Q: What are the two sequences?

A: The target, an Acinetobacter bacteriophage lysin domain-containing protein: MIYDGQSVDSYQTQNTPQVTVTENKERSAPFSFGSDGSRSQIDIHKFVAKLQSISGFSSTAKCAKSVRIALQSAGAKIISHPVAASDWGDTLTKIGYRQIQPAFDHPQKGDIYIIKRTPNHIYGHIAGYSGSQWISDFKQNSYDVYRDDNVTYTYYRPL

The starting minibinder, 82 residues long: GSNLSEEEIKAIVELLRNAVKEGDAEVLYEFIRKFKLSEHQIFIFLEIAHALEEAEEDESEKQIEEVMRDMFVFLKEIAKEQ

The predicted pose of the binder on its target:
């Protein structure tokens, strides 16, 4: 049996079978997170739309601010946050994101990744996925915007 | 100058903080020109300046202190290269 019903229709968006739907509703039951259920209800469409509208075409050194503004416009309750994008992991999990293995081969709308600080980029980087491109304070050609040799990524998905 | 004391660096950091707080972009541009920052160094400087602006808007003394330390370290690094 060499064919199991994964038709060509499902591949027009570069989705793999494990990324078959953008959001599986039966798995969208309130996901467990590290809190008792007081979770931000983030409107991913608003997040992406705001991030697209405030981002430019080249870096302005404001990646964390841009992502924060977009998240807050979408309903995220961000009361305090670190200065450096590199340190935003806890901030993201507190608003309902869950850290997963980097999924750059199959990103989903609303995913967020972080580049940890390097000697050349003291605050690190943060960007959100619009459904077609990564966006920070600017619309990116790809996720790998640092030229440093040793770059560490962390990756977060809204649930 | 290339031989700045810690006191001189601290004074420059306070000058730059006041410039950010007052929105005085000319002071920031003069700093960039005087120290002949490379494009890469300008990016780092702007990151720090924007972080300071945000910390001032939030009235967060903890974040202000953190960013001021980052600016001090940055100034030490570029002063060694002069």
């Amino acid at each position: 049996m060499i064919y199991d019903g994964q038709s060509v229709d499902s591949y027009q968006t570069q989705n793999t079978p494990q990324v078959t739907v953008t959001e599986n509703k039966e798995r969208s039951a309130p996901f467990s997170f590290g809190s008792d259920g007081s979770r931000s209800q983030i409107d991913i469409h608003k997040f992406v739309a705001k991030l697209q509208s405030i981002s430019g075409f080249s870096s302005t050194a404001k990646c964390a601010k841009s992502v924060r503004i977009a998240l807050q416009s979408a309903g995220a309750k961000i009361i305090s946050h670190p200065v450096a994008a590199s340190d935003w992991g806890d901030t993201l999990t507190k608003i309902g994101y869950r850290q997963i293995q980097p999924a750059f081969d199959h990103p989903q709308k609303g995913d967020i990744y972080i580049i940890k600080r390097t000697p050349n980029h003291i605050y690190g980087h943060i960007a959100g996925y619009s459904g077609s491109q990564w966006i920070s304070d600017f619309k990116q050609n790809s996720y790998d915007v640092y030229r440093d040799d040793n770059v560490t990524y962390t990756y977060y998905r809204p649930l | 100058g290339s031989n700045l004391s810690e006191e001189e660096i601290k004074a420059i950091v306070e000058l730059l903080r006041n410039a950010v707080k007052e929105g005085d972009a000319e002071v920031l541009y003069e700093f960039i020109r005087k120290f002949k920052l490379s494009e890469h160094q300008i990016f780092i400087f702007l990151e720090i300046a924007h972080a300071l602006e945000e910390a001032e808007e939030d009235e967060s003394e903890k974040q202000i202190e953190e960013v001021m330390r980052d600016m001090f370290v940055f100034l030490k690094e570029i002063a060694k290269e002069q």

Q: Where do they meet?

A: Binder helices 3 and 4 lie against target loops bearing A61, K62, H81, V83 and N120 to Y123, beside the target's helical K65 and R68. All structures and outcomes here are computed, not measured. Each variant is compared with the template, the best design so far.

Q: Is the target predicted to be bound less tightly after E47→I?

A: Yes, far less tightly. The helix 3 glutamate rests against target A61 and Y123, and with isoleucine no reliable pose emerges. The site may need glutamate's reach or polar tip.

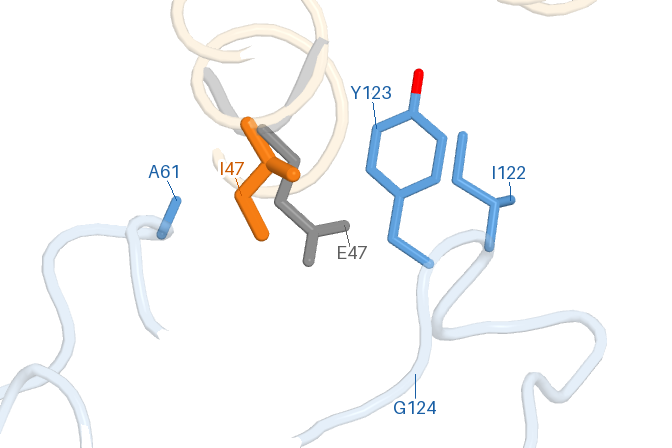
E47→I overlaid on the template pose near target A61, I122 and Y123, with the old side chain gray, the new orange and target residues blue. Only one of the repeated predictions is pictured each time, with dashes for its possible hydrogen bonds; the description keeps to bonds found in a majority of the models.

Q: Would I48→V/E54→Y/E66→L bind better or worse than the template?

A: Worse, by prediction. Binder V48 keeps target Y123 but loses I122, and L66 leaves target V83. Binder Y54 trades a salt bridge to target R68 for a hydrogen bond and broad packing. The pose shifts, and no single replacement can be blamed.

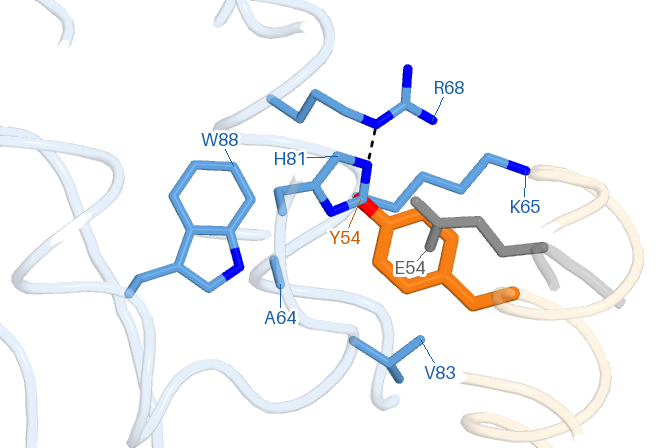
E54→Y among target K65, R68, H81 and V83.

Q: D70→N: good idea or bad idea for binding?

A: Bad idea; predicted binding drops sharply. The helix 4 aspartate touches and hydrogen-bonds to target Y123. Asparagine is similar in size yet gives no dependable pose, suggesting that the charged acceptor matters.

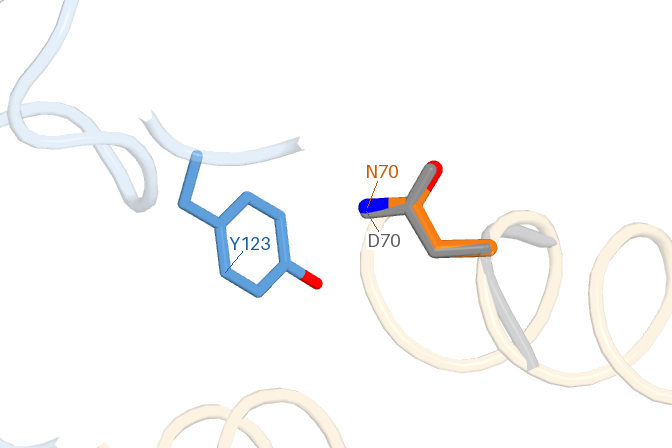
D70→N overlaid on the template pose beside target Y123.

Q: Say whether A51→E hurts or helps.

A: It hurts predicted binding badly. The helix 3 alanine sits against target Y123, probably leaving little room for a long, charged group. The variant finds no convincing placement.

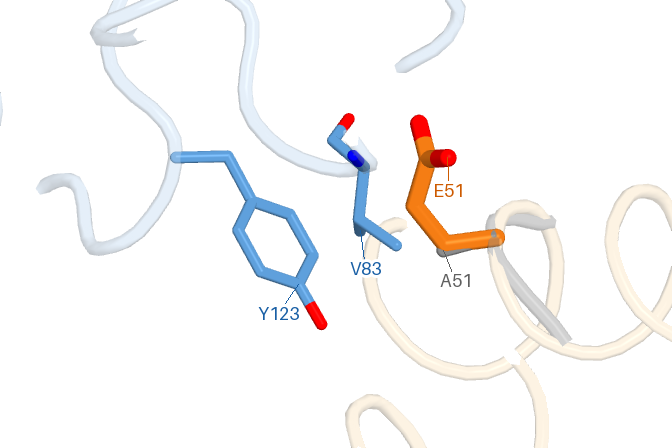
A51→E overlaid on the template pose near target V83 and Y123.

Q: Does D70→E loosen the modelled grip?

A: Yes, greatly, and the pose becomes uncertain. The charge survives, but the extra carbon may misplace it relative to target Y123. Together with the asparagine result, this suggests that both length and charge count.

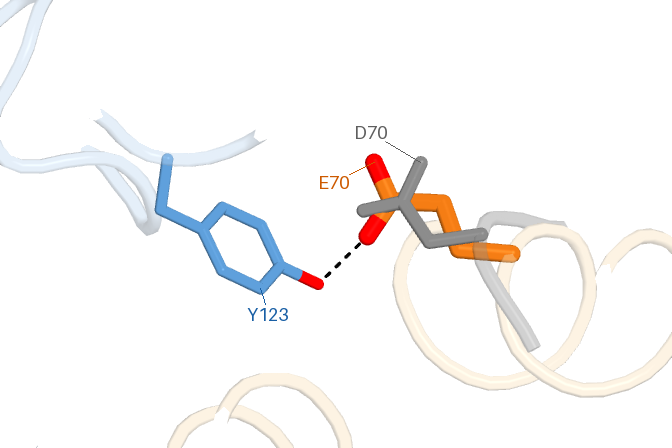
D70→E beside target Y123.

Q: Is E54→R better or worse than the template?

A: Worse in the prediction, with no trustworthy pose. The replacement removes the salt bridge to target R68 and puts a positive charge near both that arginine and target K65, where repulsion is plausible.

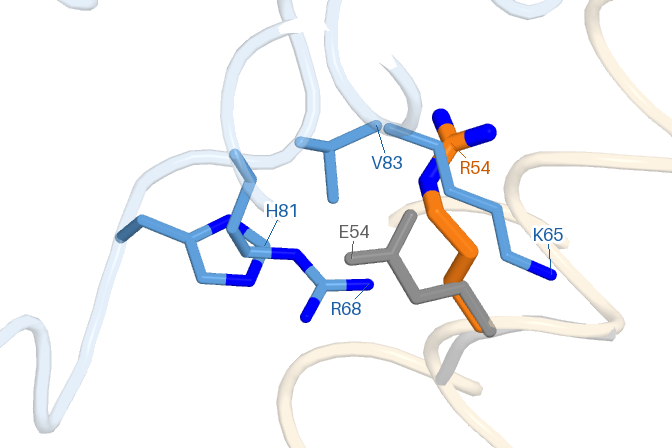
E54→R overlaid on the template pose near target K65, R68 and H81.

Q: Is E54→D/E57→L/Q63→R a good idea?

A: No, predicted affinity falls steeply. The variant shortens the acid paired with target R68, removes another grazing target K65, and replaces the glutamine bonded to target H81's backbone. With no settled pose, the cause stays unclear.

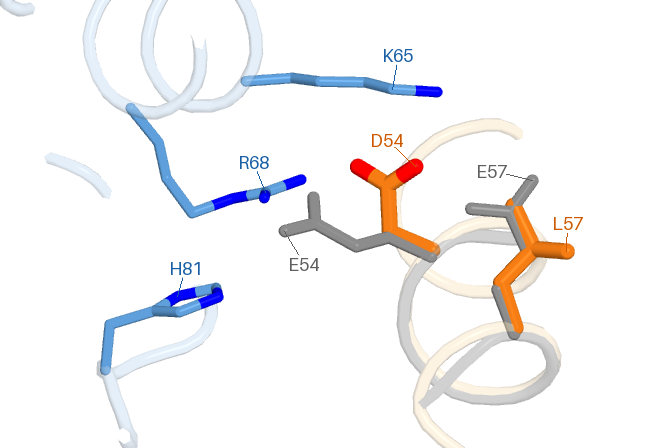
E57→L and E54→D overlaid on the template pose near target K65, R68 and H81.

Q: Does F43→V hurt or help?

A: Neither; predicted binding holds about steady, and the template stays. The helix 3 phenylalanine touches target A61, whereas valine only brushes target N120. The pose shifts, pairing binder D58 with target R68. The ring appears dispensable.

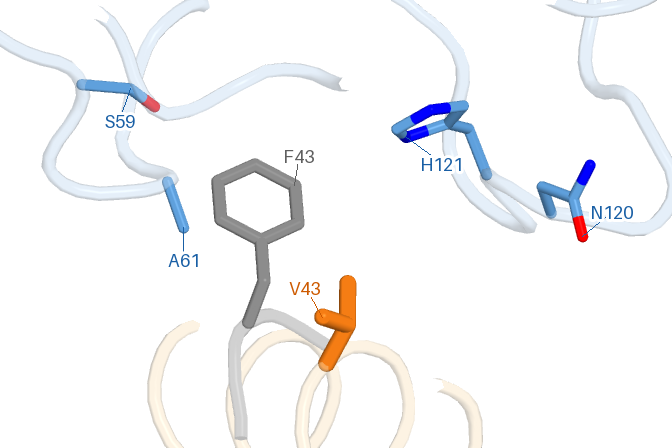
F43→V near target A61, N120 and H121.

Q: Is the target held less tightly after E54→T?

A: No, more tightly in the model, so this becomes the template. Threonine gives up the salt bridge to target R68 and nestles against target K65. In the shifted pose, binder D58 takes over R68, binder E53 pairs with target K62, and binder E47 hydrogen-bonds to target I122's backbone. A small neutral residue may let its neighbours pair better.

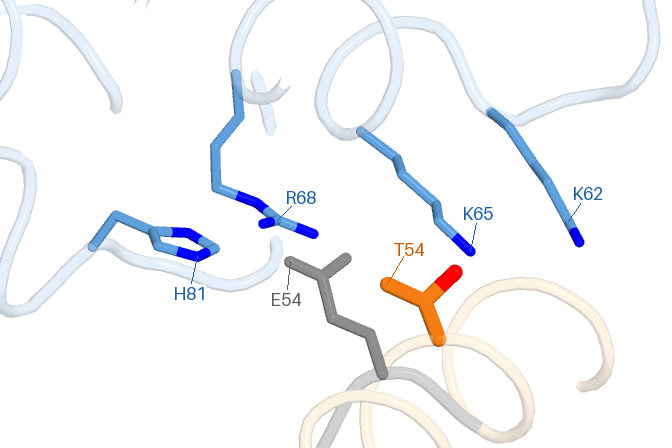
E54→T among target K62, K65 and R68.

Q: Would F43→S/I44→L/A51→K bind better or worse?

A: Far worse, computationally, with no reliable pose. In this template, binder F43 touches target D9 and H121, and binder I44 meets target I122. Lysine may crowd target Y123, as suspected for glutamate at 51, but its effect is not isolated.

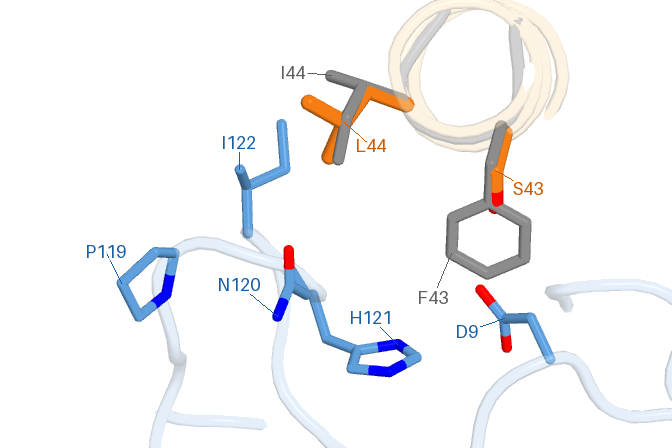
F43→S and I44→L overlaid on the template pose near target D9, H121 and I122.

Q: T54→Q/E57→V/Q63→Y: good idea or bad?

A: Bad; expected binding falls a long way, and the placement is uncertain. Valine cannot keep the salt bridge binder E57 now makes with target K65. The other replacements add bulk near target K65 and H81, so any of them could contribute.

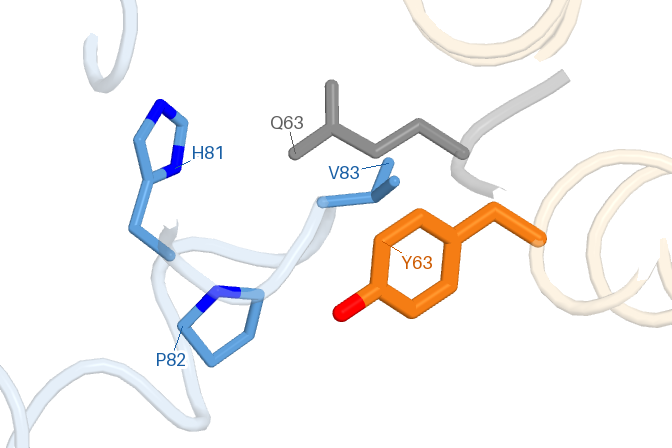
Q63→Y near target H81, P82 and V83.

Q: Say whether V67→Y hurts or helps.

A: It hurts heavily in the prediction. The helix 4 valine makes a hydrophobic contact with target V83. Tyrosine yields no credible pose, probably because its ring is too large.

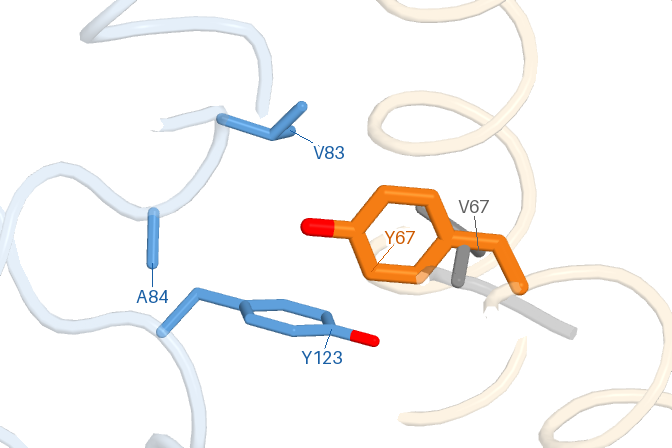
V67→Y near target V83, A84 and Y123.

Q: Does F43→N weaken the predicted binding?

A: No, it strengthens it, and the replacement carries forward. The pose shifts, and packing against target D9 and H121 gives way to a hydrogen bond with target N120's backbone. An amide may suit this polar edge better than a hydrophobic group.

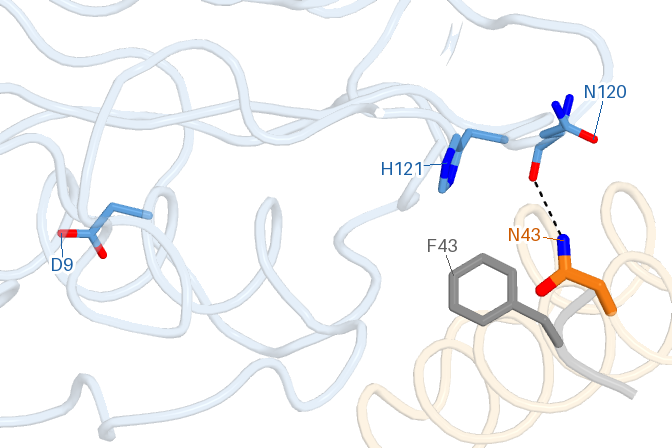
F43→N near target D9, N120 and H121.

Q: Is Y29→K/Q41→R/Q63→N better or worse than the template?

A: Better, as modelled, and all three are kept. Binder positions 29 and 41 make no lasting target contact before or after, while N63 keeps glutamine's contacts with target H81 and V83. The pose shifts, binder N43 loses its backbone bond, and binder E66 nears the like-charged target D87. These contacts do not explain the gain.

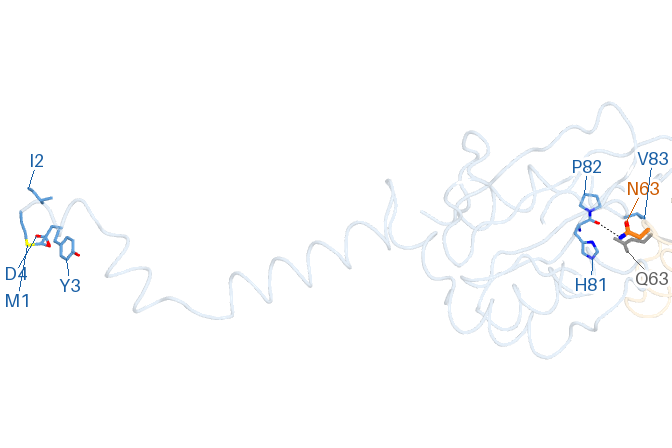
Q63→N near target H81, P82 and V83.

Q: Is D58→M a good idea or a bad one?

A: A bad one; computed binding drops sharply. Methionine lies against target S80 and H81 but forfeits the salt bridge to target R68. Binder E66 and V67 also lose target V83, suggesting that the charge pair helps seat helix 4.

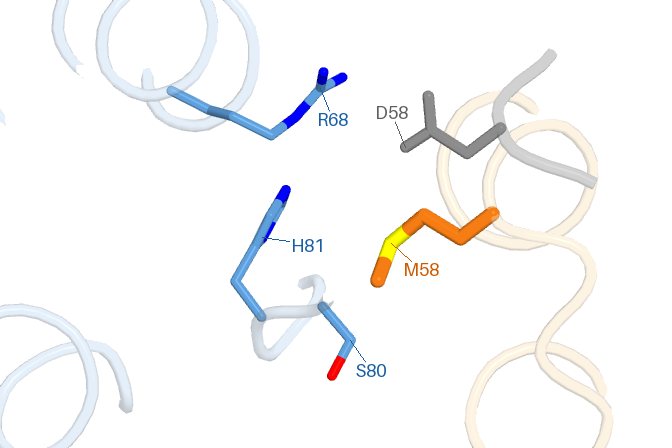
D58→M near target R68, S80 and H81.

Q: Does H50→A hurt or help?

A: It helps predicted binding and joins the template. Both side chains contact target A61 and K62 from helix 3. Alanine may fit more easily or stabilize the helix, though the contacts alone show no reason.

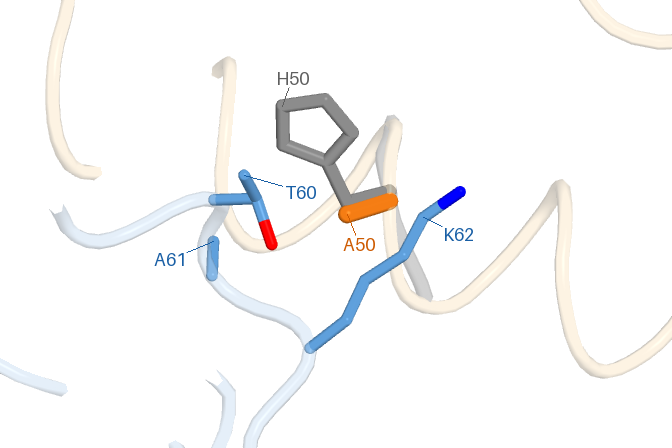
H50→A beside target T60, A61 and K62.

Q: Which design is best overall?

A: The one carrying Y29→K/Q41→R/F43→N/H50→A/E54→T/Q63→N, predicted to bind far better than the start, with a confidently modelled interface.

Its sequence: GSNLSEEEIKAIVELLRNAVKEGDAEVLKEFIRKFKLSEHRINIFLEIAAALETAEEDESEKNIEEVMRDMFVFLKEIAKEQ

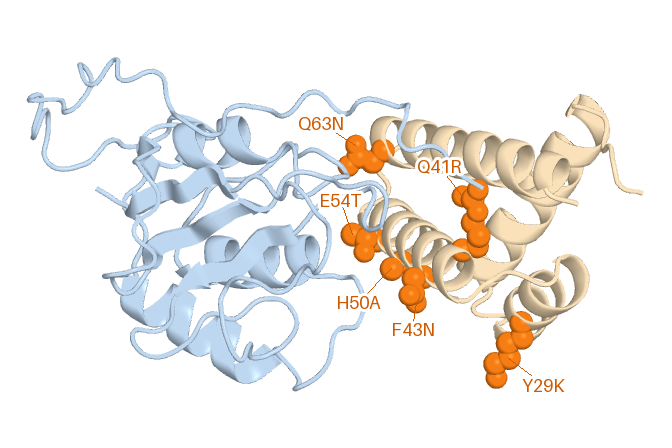
The final complex, with the target pale blue, the binder pale orange and side chains changed from the start as orange spheres.

Q: What does this target want from a binder?

A: Around target I122 and Y123, the predictions favor binder E47 and D70 as hydrogen-bonding acids, isoleucines at 44 and 48, and a small A51. Target V83 suits compact V67, beside an amide at binder 63 that bonds to target H81's backbone.

Target K62, K65 and R68 are met by binder acids E53, E57 and D58, with small residues at 50 and 54. Near target N120, binder H40 supplies a hydrogen bond, and asparagine is preferred at 43.

The predictions argue against long or bulky side chains at binder 51 and 67, positive charge at 54, removing the acid at 47 or 58, and even conservative replacements of D70.